# Reshaping a minibinder against a Thermaceae sensory transduction regulator

Let's begin with the surface our binder covers: a stretch of β-strands and their connecting loops on a sensory transduction regulator from Thermaceae. It mixes hydrophobic side chains with polar and charged ones, and a helical, 79-residue minibinder lies across it.

Here is the target, possibly one domain of the full protein: MILNQVQPFNRSMLQEVLDTFDLHYLVDKDGDFVVLMRQEGLSGLAILHFVVSGVQGEVFSIVAQVENLPPFPEQELLEKANAWNAGYRWPRAFVKGGRVYLDFHLDLEAGIHPGLLRDMVGRVVAGVGQFVAWMEGKDLGGLFLQLLGSFNSAEESLEC

And here is the starting binder: MVDLSELAKMSFEEIKEVAEEYGYDEDEELIFFGLVILDMPEGDENKKEIEEYLEENGVDVEALKSSLSSLFESIKRRR

The two are predicted to dock like this:
């Protein structure tokens, strides 16, 4: 994953990207990846699936199932999911069977630059964490500003 | 990285060691065991032991299995 150009997308590229995050991930029987994630101080636990699909393996998906949230009535879950979607670009929140999910999908038939894939994966994973914090009533404004500051701080750290 | 289908062939103690290696907290460990038992056959001694462990920790095993199975089916079916 050192080439600085668009490359064909596949599970090998995705695995290499996941390896850059120093994550412990599981591999399911289809060769897709699963990550369990819980941020310190939060009750909610995210089960993230990184899936390669499509007839040619061209569709990349991240789907997160969130567990251990406070017991919200389904109507309140729907309202919160809608509010999240109105305020954020990624990932999308939705409610199914009384549970909250987040997802993000790319059609990568034309390939993708591995660095871009890494940045998008990182953004979506961070967004899942932000969503869980927001659902638990943590300081959303401070957390949101922290996310923006982290991007700026990362830029400053890379000023070489 | 660890293959779930290979974990499903291991003993309860071996699977628990993987969870410890991964640094899973107590709630992550319970979900992890739920994922592993999805691939274990009915009647497997290790599966029974894991299900008992989950129950001892307050997990509704059938609800967890149903939730995780439904998610996998939904994701894979849309391929």
């Amino acid at each position: 994953m050192i080439l600085n150009q668009v490359q064909p997308f596949n599970r090998s590229m995705l695995q290499e990207v996941l390896d850059t995050f120093d994550l412990h991930y599981l591999v399911d029987k289809d060769g897709d990846f699963v990550v369990l994630m819980r941020q310190e101080g939060l009750s909610g636990l995210a089960i993230l699936h990184f899936v390669v699909s499509g007839v040619q393996g061209e569709v990349f998906s991240i789907v997160a199932q969130v567990e251990n949230l406070p017991p919200f009535p389904e109507q309140e879950l729907l309202e919160k999911a809608n509010a999240w979607n109105a305020g954020y670009r990624w990932p999308r929140a939705f409610v199914k069977g009384g549970r909250v999910y987040l997802d993000f999908h790319l059609d990568l038939e034309a390939g993708i630059h591995p660095g871009l894939l890494r940045d998008m994966v990182g953004r979506v994973v961070a967004g899942v964490g932000q969503f869980v914090a927001w659902m638990e009533g943590k300081d959303l404004g401070g957390l949101f500003l922290q996310l923006l500051g982290s991007f700026n701080s990362a830029e400053e750290s890379l000023e070489c | 990285m660890v293959d779930l289908s290979e974990l499903a062939k291991m003993s309860f103690e071996e699977i628990k060691e993987v969870a410890e290696e991964y640094g899973y907290d107590e709630d992550e460990e319970l979900i992890f065991f739920g994922l592993v038992i999805l691939d274990m056959p009915e009647g497997d001694e290790n599966k029974k032991e894991i299900e008992e462990y989950l129950e001892e920790n307050g997990v509704d095993v059938e609800a967890l299995k149903s939730s995780l199975s439904s998610l996998f089916e939904s994701i894979k079916r849309r391929r």

Every structure and binding change you will see is a computed prediction, unconfirmed by measurement. Each candidate makes substitutions in the current lead, the best binder so far, and is compared with it.

## R79Q

With R79Q in place, the binder is predicted to match the starting design. Its terminal arginine only grazes target D30, while glutamine rests against target S53. That trade seems to matter little, and we keep arginine.

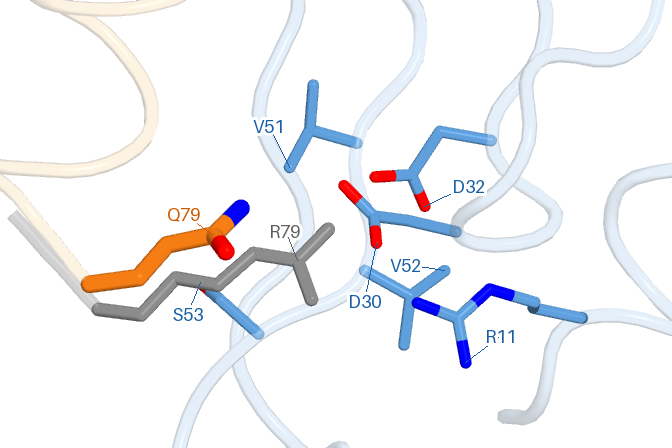
R79Q near target D30 and S53, with the old side chain gray, the new one orange and target residues blue. These views use one predicted model apiece and draw its polar contacts as dashes; the text counts only contacts that most of the models share.

## Y24I

Y24I yields a far looser binder in the model. The tyrosine, in a binder loop, lies against target L36, which the shorter isoleucine hardly reaches. Binder I31 also loses L36, and binder E28 loses its hydrogen bond to the target backbone. The ring probably supports this whole patch, so it stays.

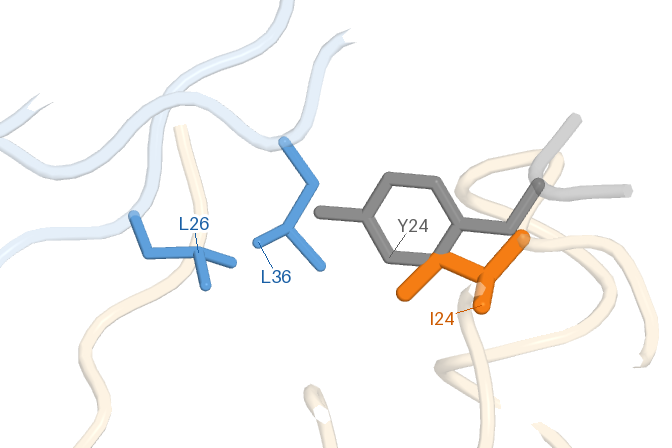
Y24I beside target L26 and L36.

## L7K/K76E

L7K/K76E raises a flag for a large predicted affinity loss. In helix 1, leucine's faint contact with target L26 disappears. In helix 5, K76 forms salt bridges with target D28, D30 and D32, and glutamate holds none of them. Putting an acid beside acids is the likelier culprit, although the pair cannot prove it. We keep neither.

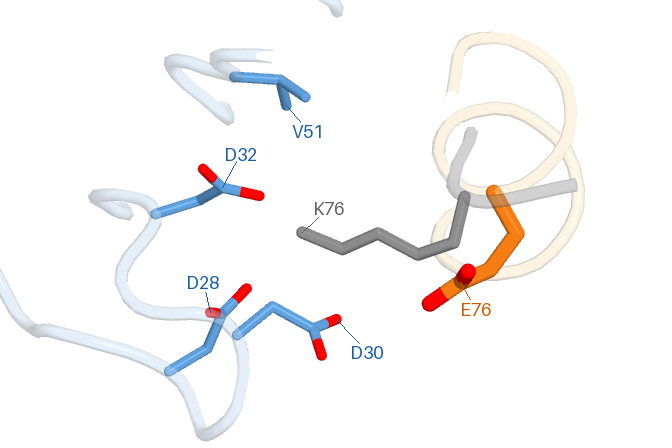
K76E with target D28, D30 and D32.

## M1F

With M1F, predicted affinity stays put. At the binder's N-terminus, methionine and phenylalanine both lie against target Y25 and V27. The ring finds no new partner, and the lead stands.

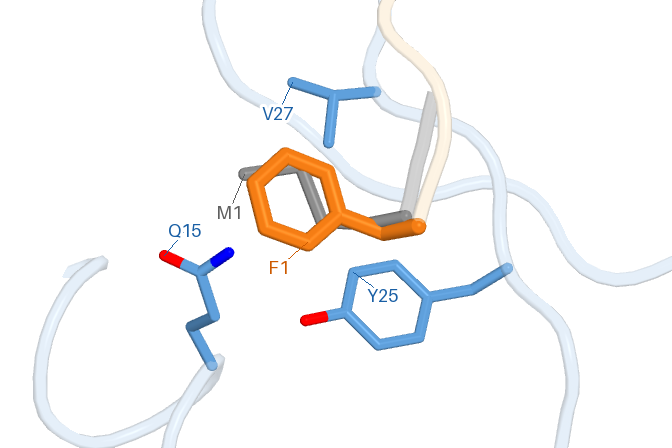
M1F beside target Y25 and V27.

## R78Y

R78Y looks binding-neutral in the model. This arginine in the binder's tail has no lasting partner, whereas tyrosine touches target H105 and makes a backbone hydrogen bond with target S53. Notice that added contacts need not bring a predicted gain. We set it aside.

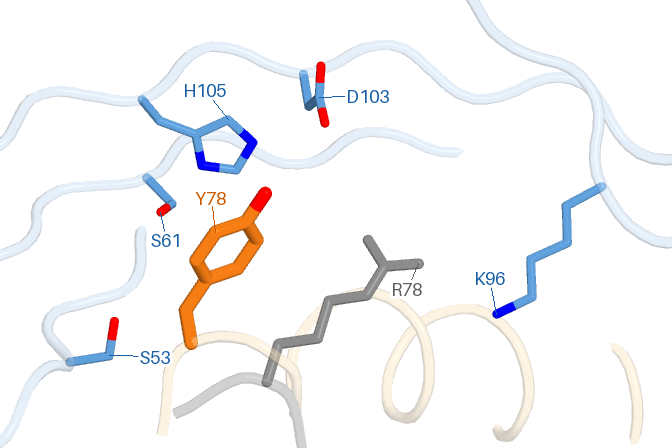
R78Y with target S53 and H105.

## F72W

For F72W, the takeaway is that computed binding holds steady. The helix 5 phenylalanine sits against target V34 and H49; tryptophan meets target K29 and D30 instead, and binder L71 loses H49. The exchange may simply balance out, and phenylalanine remains.

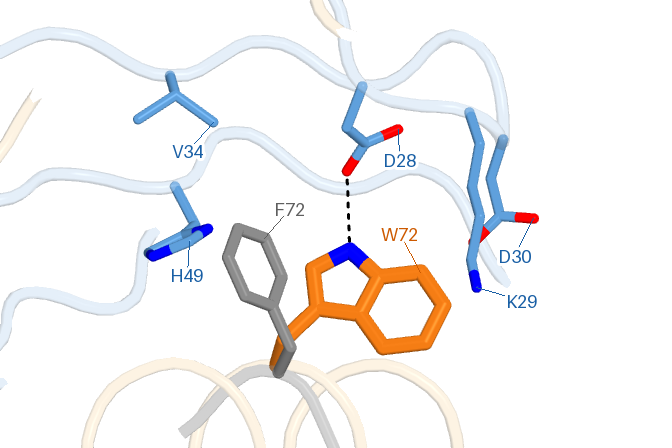
F72W among target K29, D30, V34 and H49.

## E28M

With E28M, the binder is expected to outbind the current lead. The helix 3 glutamate touches target L36, R38 and L45 and hydrogen-bonds to the R38 backbone. Methionine gives up that bond and settles against L36 and M37. An uncharged side chain plausibly suits these greasy neighbors better, since shielding a charge from water is costly. This becomes our lead.

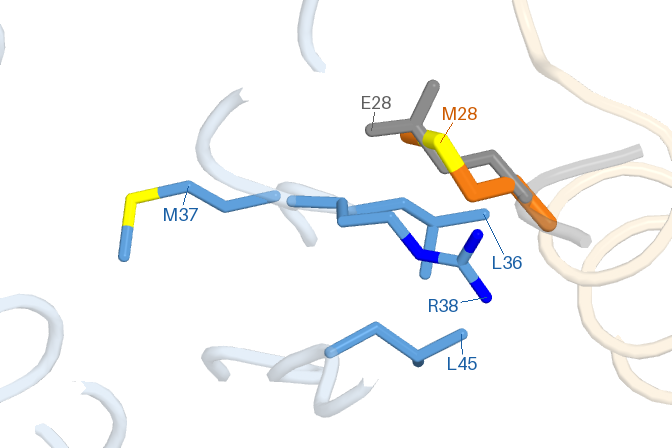
E28M with target L36, M37, R38 and L45.

## Y22L/L68F

Y22L/L68F yields a binder modelled as equivalent to the current lead. In helix 2, leucine keeps tyrosine's contact with target H24 but loses L26 and the hydrogen bond to the Y25 backbone. In helix 5, phenylalanine makes fuller contact than leucine with target I47 and Q65. A loss and a gain could be cancelling; neither substitution goes forward.

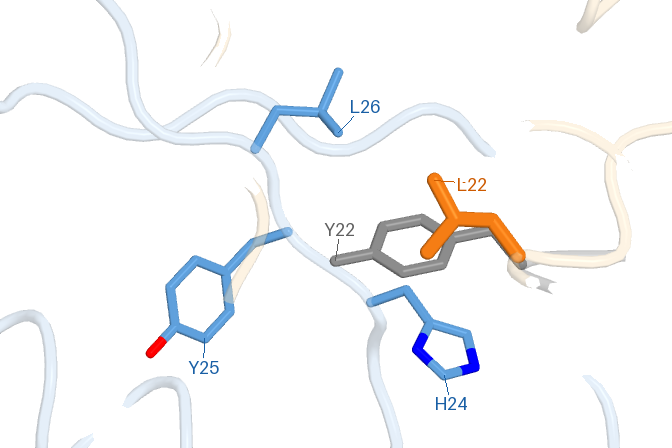
Y22L beside target H24, Y25 and L26.

## D39E

D39E is predicted to do little for affinity. In this binder loop, aspartate just brushes target K29, and the longer glutamate lies against it. The charge is the same, and the extra reach seems to buy nothing. Aspartate stays.

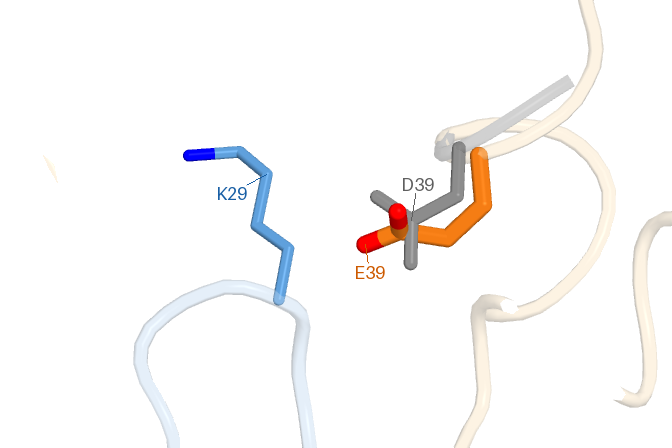
D39E near target K29.

## R78T

Given R78T, affinity will probably stay where it is, the model says. Neither arginine nor threonine holds on to the target from this tail position, which fits that result. The lead is unchanged.

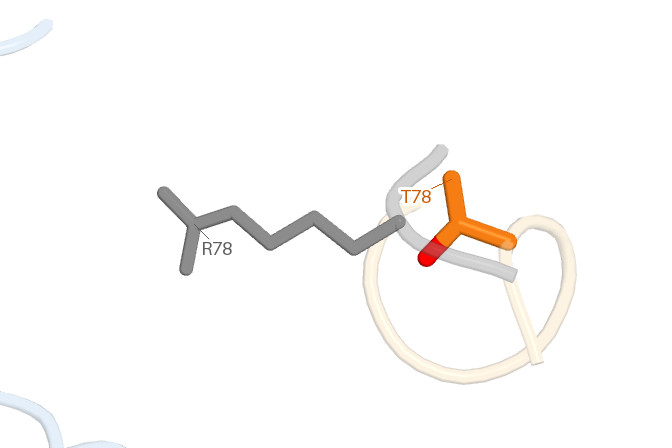
R78T, with the old binder overlaid on the new pose and no target residue close enough to draw.

## F72S

A quick look at F72S shows little change in predicted binding. In the current lead, the ring rests on target D28 and H49, and serine makes no lasting contact. Since tryptophan is also tolerated, this position apparently contributes less than its contacts suggest. We leave it as phenylalanine.

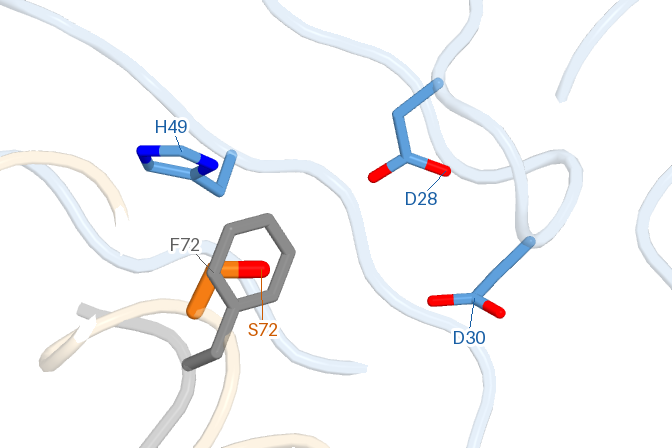
F72S with target D28, D30 and H49.

## M28Q/R78Y

The message from M28Q/R78Y is that predicted binding holds level. Where methionine touches target L36 and M37, glutamine hydrogen-bonds to the L36 backbone and touches R38 and L45. In place of the unengaged arginine, tyrosine reaches target S53, V63, D103 and H105.

R78Y alone was neutral earlier, so glutamine may serve about as well as methionine. Perhaps what counts at binder position 28 is shedding the charge. We stay with the current lead.

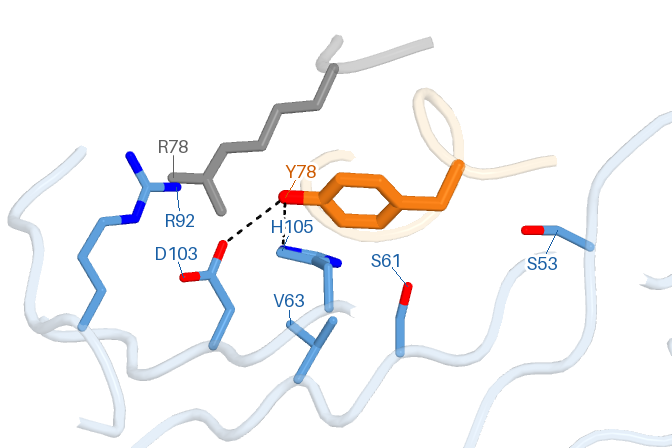
R78Y near target S53, V63, D103 and H105, with the old binder overlaid on the new pose.

## M1S/S74T

Carrying M1S/S74T, the binder is predicted to outperform the current lead. At the N-terminus, serine keeps target Y25 but lets go of V27. In helix 5, threonine reaches target V63 where serine had no lasting partner, and binder L71 picks up target I47 and Q65. The added methyl may improve the fit, but we cannot divide the credit. Both substitutions enter the lead.

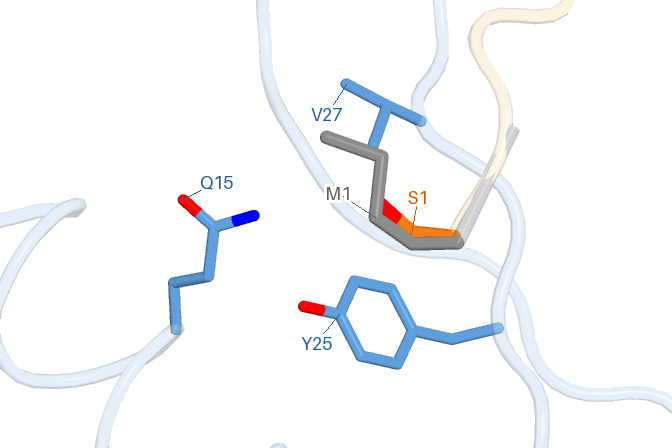
M1S beside target Y25 and V27.

## S66R/R77N

S66R/R77N gives a binder computed to be on a par with the current lead. The helix 5 serine only skims target R99, and arginine finds no stable partner. In the tail, neither R77 nor asparagine stays in contact. Little is lost or gained, and we adopt neither.

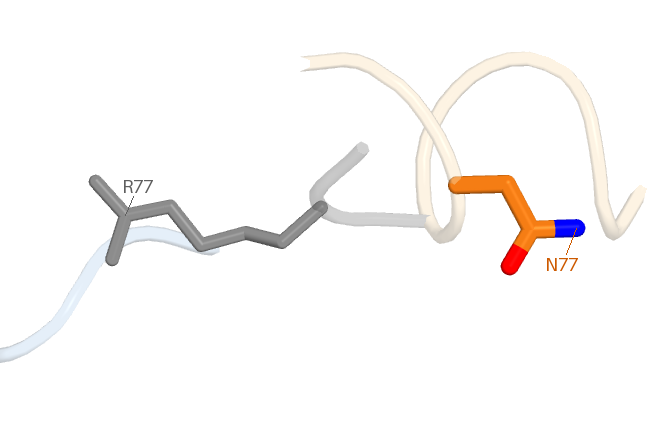
R77N, with the old binder overlaid on the new pose and no target residue near enough to draw.

## I31L

I31L is flagged for a predicted drop in affinity. Both isomers reach from helix 3 to target L36, L45 and I47, so these contacts do not explain it. Over in helix 5, however, binder S67, L71 and F72 each lose a contact. The different branching may shift how the binder sits, and we retain isoleucine.

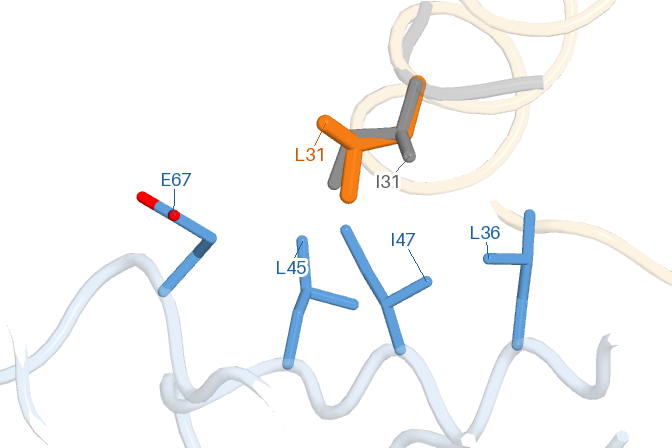
I31L against target L36, L45 and I47.

## I75S

With I75S, predicted affinity rises. The helix 5 isoleucine lies on target V51 and V63. Serine gives up V51, keeps V63 and hydrogen-bonds to target H49. Nearby, binder S70 gains a hydrogen bond to target Y101, and binder L71 trades Y101 for H49. A small polar side chain may let the helix settle more comfortably. This is the new lead.

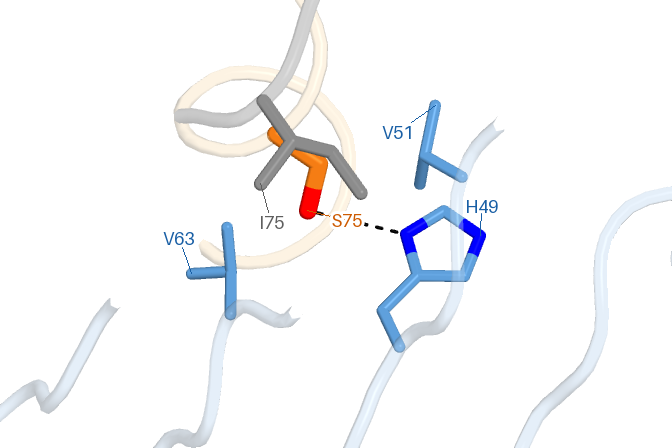
I75S with target H49, V51 and V63.

## L4Y/S75F

L4Y/S75F hurts predicted binding badly. In helix 1, tyrosine preserves the backbone hydrogen bonding with target V27 but loses leucine's contact with L26. Phenylalanine at 75 touches target V51, V63 and H105, but serine's bond to H49 goes, as does binder S70's bond to Y101. Either ring could be responsible, and we keep neither.

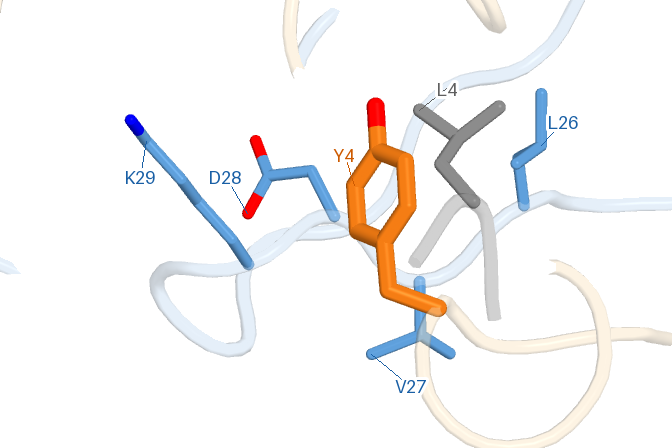
L4Y beside target L26, V27 and D28.

## What this target wants

The best design overall carries M1S/E28M/S74T/I75S and is predicted to bind far better than the start, with a confidently modelled interface.

Its sequence is: SVDLSELAKMSFEEIKEVAEEYGYDEDMELIFFGLVILDMPEGDENKKEIEEYLEENGVDVEALKSSLSSLFETSKRRR

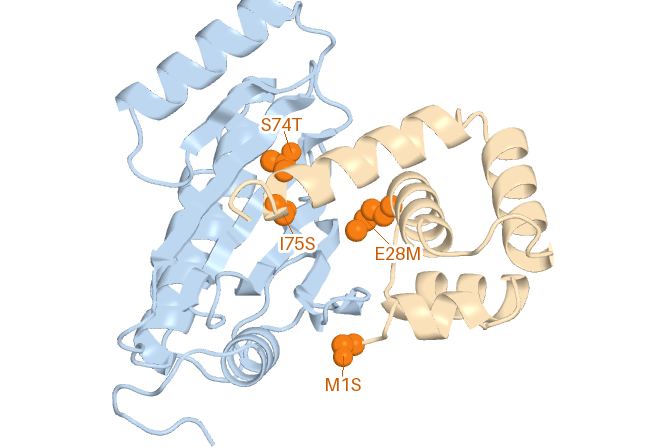
The final complex, with the target pale blue, the binder pale orange and side chains that differ from the start as orange spheres.

So what do the predictions favor? Around target L36, L45 and I47, they favor tyrosine at binder position 24, isoleucine at 31 and an uncharged residue such as methionine at 28. Avoid isoleucine at 24 and leucine at 31.

Along helix 5, they favor a small hydrogen-bonding serine at 75, facing target H49, next to T74, which arrives together with S1. Binder S67, S70 and L71 also engage the target's strands, though we never vary them. The same goes for binder V2, which pairs with the target backbone, and binder D25 and D27, which form salt bridges with target R38.

Paired substitutions argue, less firmly, for keeping leucine at 4 and a positive charge at 76 near the target's aspartates, and for avoiding a bulky ring at 75. Binder positions 39, 72, 78 and 79 tolerate the replacements tried, with no predicted reward for extra contacts.